# Replacing residues in an antibody against a YCII-related protein

The target was a YCII-related domain-containing protein from Micrococcales.

Target sequence: MAQEYVVLLHGDERVWAEAEEAARATAYAAHGRFVEQCEERGHTITGGAELAPAGTSLLVRVPEVGGAPVVTDGPFLETVEQLGGYYQVRTDDVHDLARLVAGLLLGPEDGTVEIRPVVTEGETEAAGADVAARATADA

Starting antibody Fv, numbered sequentially along each chain: VH: QVQLLESGAELARPGASVKLSCKASGYFFLFAPIQWVRQRPGQGLEWIGAIIPYGGFSRYSQKFKGKATLTADTSSSTASMQLSSLASEDSAVYYCARGVDAPSYWGQGTSVTVSS VL: DIQMTQSPSSLSASLGGKVTITCKANQDIDGNLAWYQHKPGKGPRLLIYYADTLKSGISSRFSGSGSGRDYSFSISNLEPEDAATYYCLQYGIIPFTFGGGTKLEIK

Here is the predicted structure of the unmutated complex.
């Protein structure tokens, strides 16, 4: 059964912003190749987008229970690498997907790609049932 | 499934312009390039150019610079080619195809006929 | 631009036989060579890419080989449906260029 994952693309926003048009075109071509390779190898891309710079995000917190929200500008973390894009991918072979993702890391910016599984409804139900079973057994 | 649906046949007079469209479905449109190829009557295939839909980066065969203009609308998943200053030698079947390298999926072709 | 010399320009062969078509580039294209089947009224169909890799869903009766400037394409156990025009395409150097085509007739 295929599992859904989110592919999180982290990179140095300054390097990307300063890249020349030819370097940007090369990077987008690598993404095109990634899309085609996913199709050929049975990885289904169900969504994705390039994100605006992290400084354009809104951070929302409620510091006190029942209190008013506090809204500030990003980034969430003060790091060199920021989340710059993502894909949603369904696959039954995440390790093969990881090999294809490596092709995205040959661009002008240093970056890291994180592949994180999406929690499925069956996994949520199994975890809840296991907790309940342990609780009743202890009694 | 990947599908490329091209616009219908065009009849044009010399000197006019036409805009051919290629509607993509069944895949993640933004980064996979759309390439354009033509075949004149009795001739082989000729590569025209390619466009990456996201960002609009394009490349053209030298023969078609100034003749063809490639665009893409990511919100409608549609790539377009405008042919300007049409002449009789532009009468051909025009194909769109998807691929960063060798294109793997092709439209059905759009016939363009230029006559006085 | 890269010039692709495709040979022969036409070919006639019997059912169940084997044919071979060649393409020669005027520069090294590093295996970036594809083979297409084209029938009237339809878009071209990709058969082989990167010189020798069979496209998913394409019969293993089709095969490709070659490197550098010299490439070959073969169809074995010919079937009536193989009657078509075949093209090579180099995609190693922009602009991409097609060979002149080979019209295959099945007799």
């Amino acid at each position: 059964m295929a599992q859904e994952y989110v592919v999180l693309l982290h990179g140095d926003e300054r390097v990307w912003a300063e890249a020349e048009e030819a370097a940007r075109a090369t990077a987008y071509a690598a993404h095109g190749r990634f899309v085609e390779q996913c199709e050929e190898r049975g990885h289904t891309i169900t969504g994705g987008a390039e994100l605006a710079p992290a400084g354009t995000s809104l951070l929302v917190r409620v510091p006190e229970v029942g209190g008013a929200p506090v809204v500030t500008d990003g980034p969430f973390l003060e790091t060199v690498e920021q989340l710059g894009g993502y894909y949603q991918v369904r696959t039954d072979d995440v390790h093969d997907l990881a090999r294809l993702v490596a092709g995205l890391l040959l661009g002008p910016e240093d970056g890291t790609v994180e592949i994180r599984p999406v929690v499925t409804e069956g996994e949520t139900e199994a975890a809840g049932a296991d907790v309940a079973a342990r609780a009743t057994a202890d009694a | 499934q990947v599908q490329l649906l091209e616009s219908g046949a065009e009849l044009a007079r010399p000197g006019a312009s036409v805009k051919l469209s290629c509607k993509a479905s069944g895949y993640f449109f933004l980064f996979a390039p759309i390439q354009w190829v033509r075949q004149r009557p009795g001739q082989g295939l000729e590569w025209i150019g390619a466009i990456i839909p996201y960002g609009g980066f394009s490349r053209y065969s030298q023969k078609f610079k100034g003749k063809a203009t490639l665009t893409a609308d990511t919100s409608s998943s549609t790539a377009s080619m405008q042919l300007s200053s049409l002449a009789s030698e532009d009468s051909a079947v025009y194909y769109c195809a998807r691929g960063v390298d060798a294109p793997s999926y092709w439209g059905q072709g759009t016939s363009v006929t230029v006559s006085s | 631009d890269i010039q692709m010399t495709q040979s022969p320009s036409s070919l006639s062969a019997s059912l169940g036989g084997k044919v071979t078509i060649t393409c020669k580039a005027n520069q090294d294209i590093d295996g970036n060579l594809a083979w297409y089947q084209h029938k009237p009224g339809k878009g071209p169909r990709l058969l082989i890419y990167y010189a020798d890799t069979l496209k998913s869903g394409i019969s293993s009766r089709f095969s490709g080989s070659g490197s550098g400037r010299d490439y070959s394409f073969s169809i074995s156990n010919l079937e009536p449906e193989d009657a078509a025009t075949y093209y090579c395409l180099q995609y190693g150097i922009i602009p991409f260029t097609f060979g002149g085509g080979t019209k295959l007739e099945i007799k």

Every structure and outcome here came from computational prediction, and none was checked at the bench.

## Heavy Y54->E and light Y49->N

The first mutant replaced two tyrosines. Heavy Y54, in CDR-H2, lay against target Y28 and E50 and hydrogen-bonded to the latter, while light Y49, in the framework, grazed target E40. The pair left the antibody a roughly equally good binder in the predictions, and neither replacement was kept.

Heavy E54 still touched target Y28 but brought its negative charge near target E50, and light N49 made no lasting contact. Any repulsion may have been mild or offset by something else.

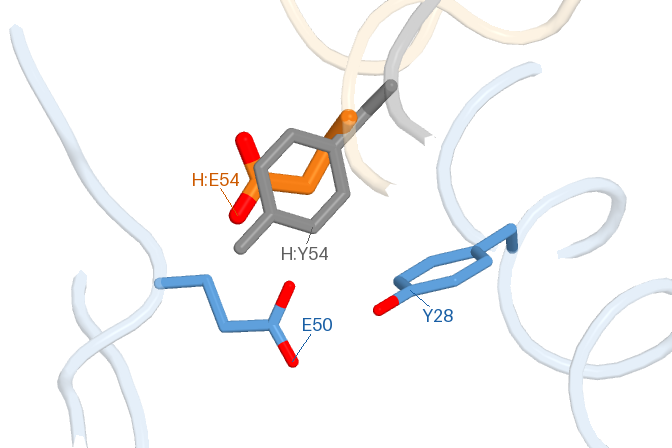
Heavy Y54->E beside target Y28 and E50, with the old side chain gray, the new one orange and target residues blue. These views use one predicted model apiece and draw its polar contacts as dashes; the text goes by what most predictions agree on, which may be fewer bonds.

## Heavy V100->Y

Heavy V100, in CDR-H3, rested on target R33 and E36, with a backbone hydrogen bond to the latter. This mutant changed it to tyrosine. What followed for predicted binding was impairment.

The tyrosine could not be placed reliably. Its ring may have been too bulky for a position so near the target helix.

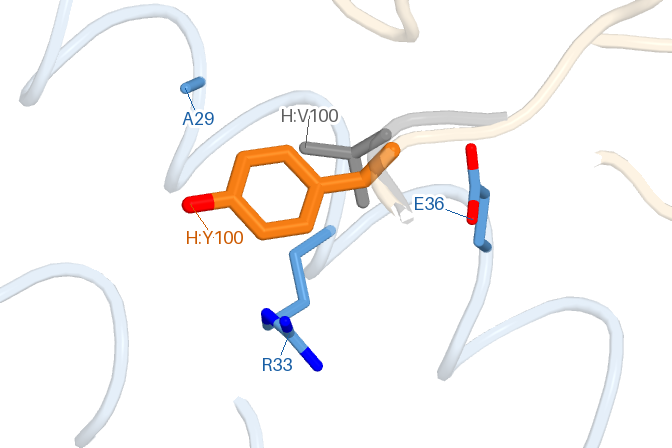
Heavy V100->Y with target A29, R33 and E36.

## Heavy Y54->Q

Heavy Y54, the neighbor of target Y28 and E50, next became glutamine. The takeaway was that predicted binding improved, and this mutant became the parent sequence.

Glutamine kept the contact with target Y28 and the hydrogen bond to target E50, though it no longer packed against that glutamate. A neutral amide probably supplied the useful polar interaction with less bulk.

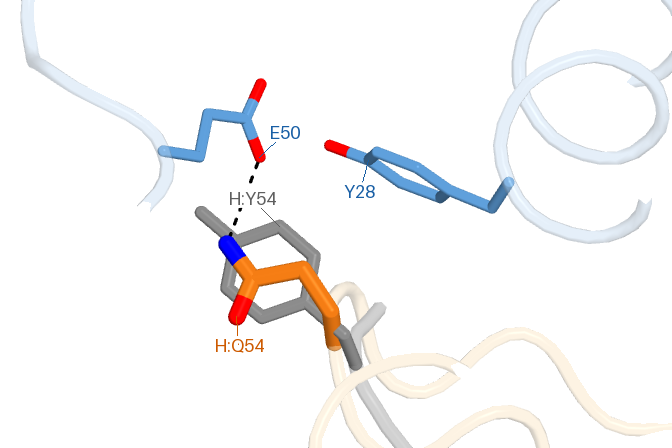
Heavy Y54->Q with target Y28 and E50.

## Heavy Q54->K

Heavy Q54 now touched target Y28 and hydrogen-bonded to target E50. When lysine was introduced there, the modelled complex was weaker.

Heavy K54 lay against both residues and formed a salt bridge with target E50. Elsewhere, heavy I52 reached target A29, and light K55 paired with target E40. These gains did not explain the loss, although an exposed salt bridge often barely repays the cost of stripping water from its charges.

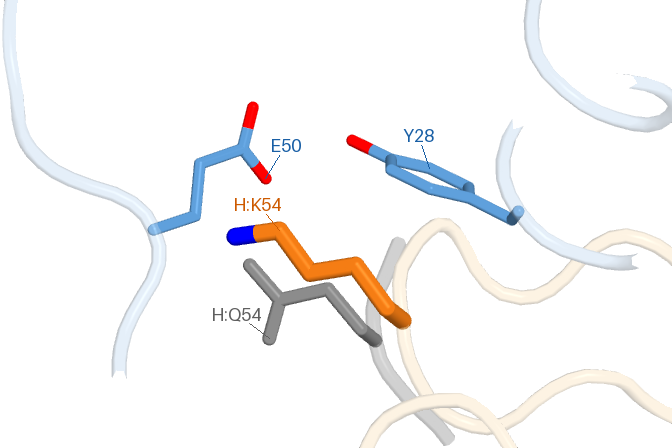
Heavy Q54->K with target Y28 and E50.

## Heavy I52->F

Heavy I52, in CDR-H2, leaned on target Y28. Against the parent sequence, a phenylalanine here was predicted to make a poorer binder.

The ring touched target Y28 and A29. Heavy V100 also reached target A29, and light K55 and S56 made polar contacts with target E40. However, heavy F28 lost its hold on target G48 and Y87, suggesting that the larger residue shifted the antibody away from more valuable packing.

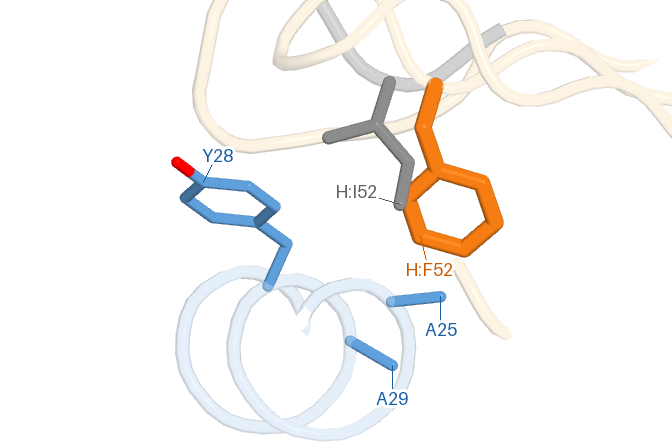
Heavy I52->F with target A25, Y28 and A29.

## Heavy Q54->W

Tryptophan took the place of heavy Q54 beside target Y28 and E50. What it produced was weaker predicted binding, so glutamine stayed.

The indole packed against both target residues and hydrogen-bonded to each, so the contacts alone gave no explanation. Together with the earlier mutants, the result suggested a preference for a modest, uncharged polar side chain.

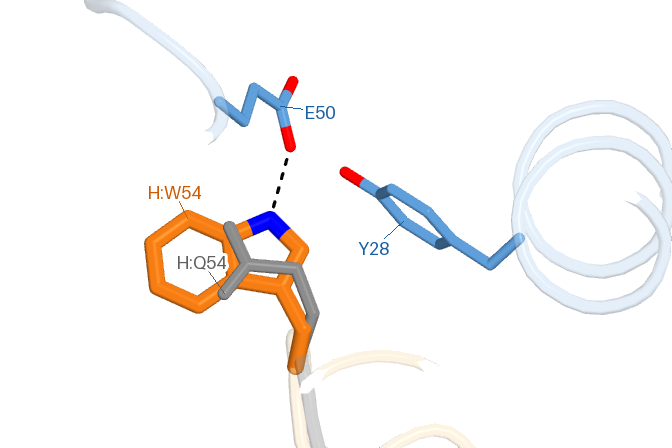
Heavy Q54->W with target Y28 and E50.

## Heavy G55->S

Heavy G55, in CDR-H2, only brushed target Y28. Replacing it with serine left the antibody a much weaker binder in the predictions.

The serine's placement was uncertain. Glycine permits backbone angles that other residues resist, so the loop may have needed that freedom, or simply lacked room for a side chain.

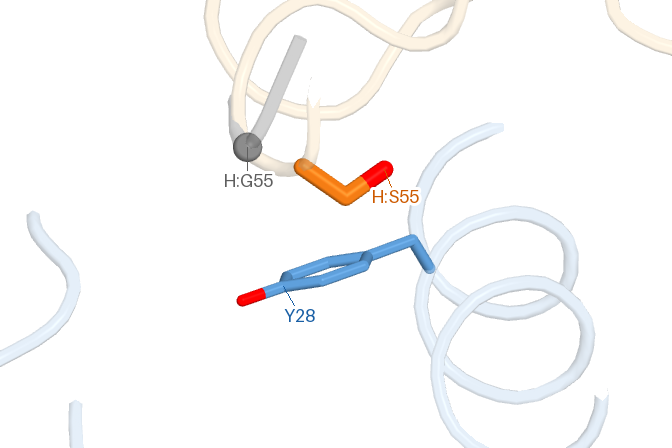
Heavy G55->S with target Y28.

## Heavy V100->R and heavy D101->Y

In the parent sequence, heavy V100 sat against target G32, R33 and E36, and heavy D101 formed a salt bridge with target R33. These CDR-H3 residues were changed to arginine and tyrosine, respectively. What followed was severe impairment of computed binding.

Neither new residue had a dependable position. Crowding, the removal of the salt bridge and a positive charge near target R33 were all plausible causes that this mutant could not separate.

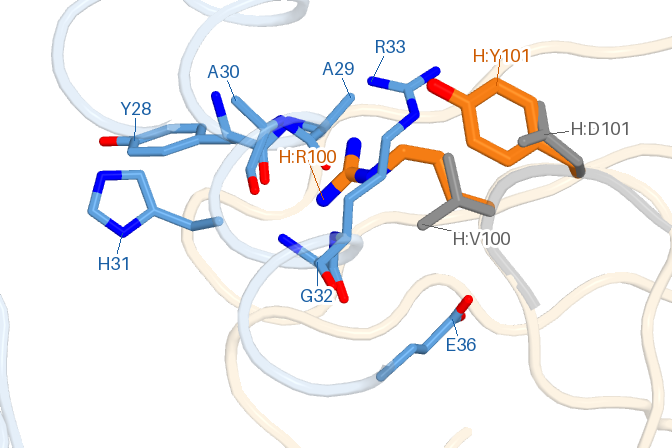
Heavy V100->R and D101->Y laid onto the parent's pose, with target Y28 through R33 and E36.

## Heavy F28->E

This mutant put glutamate at heavy F28, a CDR-H1 residue nestled against target V35, I45, G47, G48 and Y87. The takeaway was that predicted binding deteriorated sharply.

The glutamate found no clear placement. This largely nonpolar patch probably suited a flat hydrophobic ring and offered little compensation for burying a charge.

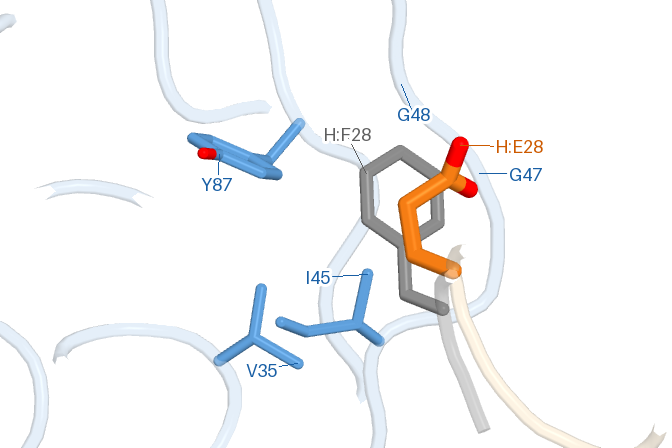
Heavy F28->E with target V35, I45, G47, G48 and Y87.

## Heavy F57->I and heavy V100->T

Heavy F57, in CDR-H2, covered target E21, A25 and Y28, while heavy V100 met target G32, R33 and E36. When isoleucine and threonine were introduced at these respective positions, the modelled complex was tighter. Both joined the parent sequence.

Heavy I57 kept the old contacts and added target R24, while heavy R59 gained a salt bridge with target E21. Heavy T100 packed against target A29 and R33 and retained the backbone hydrogen bond to target E36. It also made new hydrogen bonds to that glutamate and to the backbone of target R33.

Threonine is about the size of valine, so it plausibly added a hydroxyl without crowding. Neither replacement was tried alone, however, so neither could claim the credit.

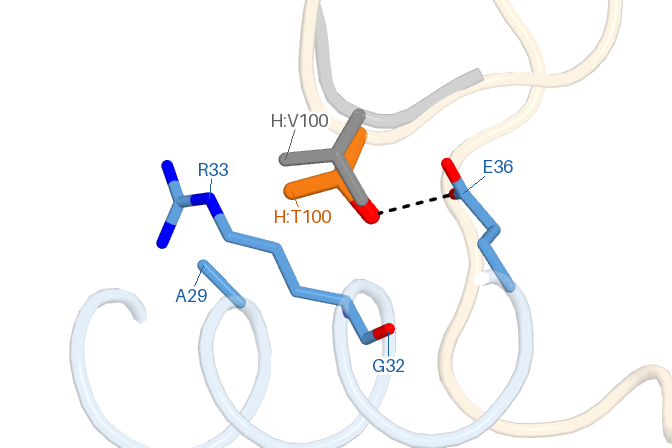
Heavy V100->T with target A29, G32, R33 and E36.

## Heavy Y27->L and heavy R98->T

Heavy Y27, in CDR-H1, skimmed target E39, and heavy R98, in CDR-H3, formed a salt bridge with it. Against the parent sequence, the mutant carrying heavy L27 and T98 was predicted to be a far poorer binder.

Neither residue could be positioned with confidence. Losing the charge pair may have hurt, but either original residue could also have supported the shape of its loop.

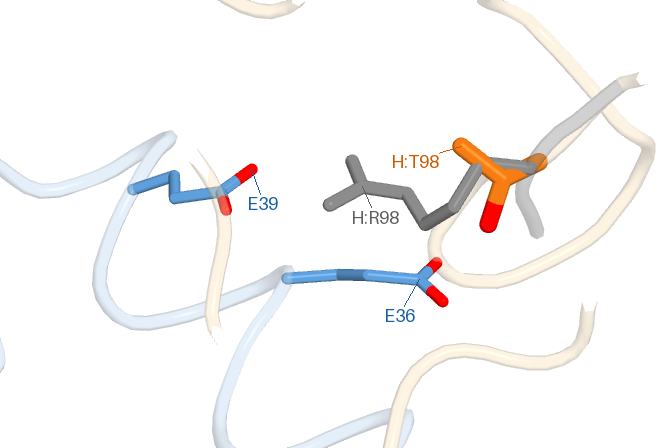
Heavy R98->T laid onto the parent's pose, with target E36 and E39.

## Heavy F31->L

Heavy F31, in CDR-H1, sat among target Y28, H31 and Y87. What leucine produced in its place was much weaker predicted binding.

Leucine touched the same residues, so no lost partner accounted for the drop. Those neighbors were all aromatic, and a flat ring likely fitted among them better than a smaller, branched side chain.

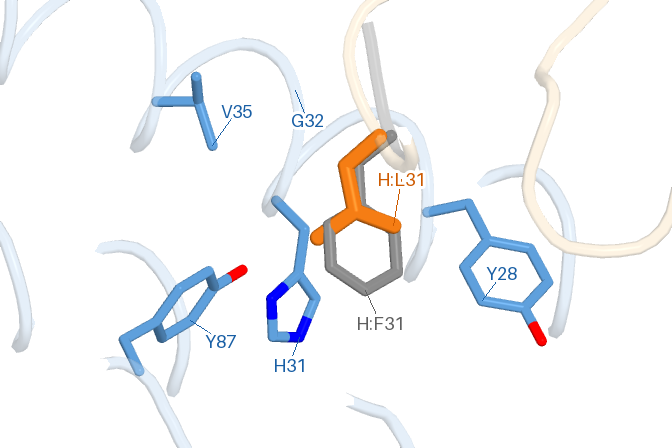
Heavy F31->L with target Y28, H31, G32, V35 and Y87.

## Heavy F28->S and heavy R59->G

Heavy F28 covered the patch around target I45 and Y87, and heavy R59, in CDR-H2, paired with target E21. Swapping them for serine and glycine, respectively, left a far weaker predicted binder.

Neither new residue stayed in contact with the target, although heavy Q54 gained packing against target E50. Given the earlier heavy F28->E result, losing the ring was a likely cause, but the missing salt bridge may have contributed.

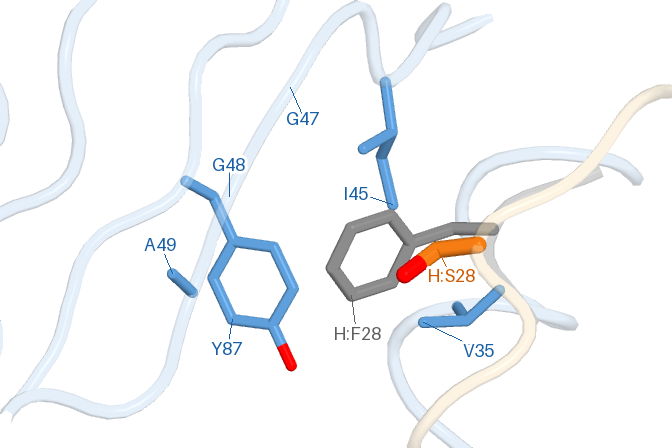
Heavy F28->S with target V35, I45, G47, G48, A49 and Y87.

## Heavy A32->V

Heavy A32, in CDR-H1, made only glancing contact with target G32 and E36. This mutant changed it to valine. What followed for predicted binding was enhancement, and the replacement was kept.

Valine settled against target G32, V35 and E36, and heavy R98 gained a salt bridge with target E36. The extra methyl groups probably filled space left open by the target's glycine.

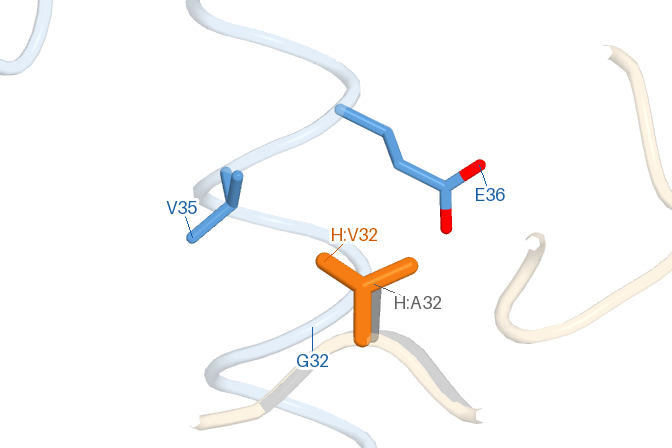
Heavy A32->V with target G32, V35 and E36.

## The design with heavy A32->V, Y54->Q, F57->I and V100->T

The best design carried these four heavy-chain replacements and an unchanged light chain. It was predicted to bind far better than the starting antibody, with a confidently modelled interface.

Final sequence: VH: QVQLLESGAELARPGASVKLSCKASGYFFLFVPIQWVRQRPGQGLEWIGAIIPQGGISRYSQKFKGKATLTADTSSSTASMQLSSLASEDSAVYYCARGTDAPSYWGQGTSVTVSS VL: DIQMTQSPSSLSASLGGKVTITCKANQDIDGNLAWYQHKPGKGPRLLIYYADTLKSGISSRFSGSGSGRDYSFSISNLEPEDAATYYCLQYGIIPFTFGGGTKLEIK

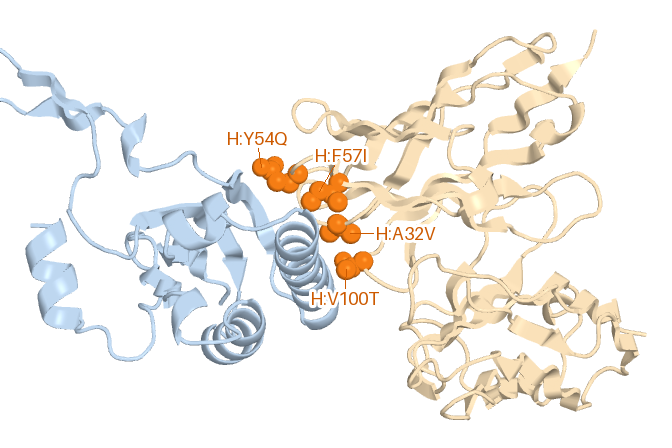
The final complex, with the target pale blue, the antibody pale orange and the side chains that differ from the start as orange spheres.

## What this target wanted from a binder

The predictions favored a hydrophobic core in CDR-H1: phenylalanine at heavy 28 on the patch around target I45, phenylalanine at heavy 31 among the target's aromatic rings, and valine at heavy 32 against target G32.

In CDR-H2, they favored isoleucine at heavy 52, glutamine at heavy 54 for a neutral hydrogen bond to target E50, and glycine at heavy 55. Aliphatic heavy I57 and small, polar heavy T100 were favored as a pair. The best model also matched charges, joining heavy R59 to target E21, heavy R98 to target E36 and E39, and heavy D101 to target R33, though none of these was tested alone.

The predictions argued against removing either core ring, putting large aromatics at heavy 52, 54 or 100, or placing a charge at heavy 54. Extra contacts alone did not ensure better predicted binding, and side chains sized to the available space appeared to matter more.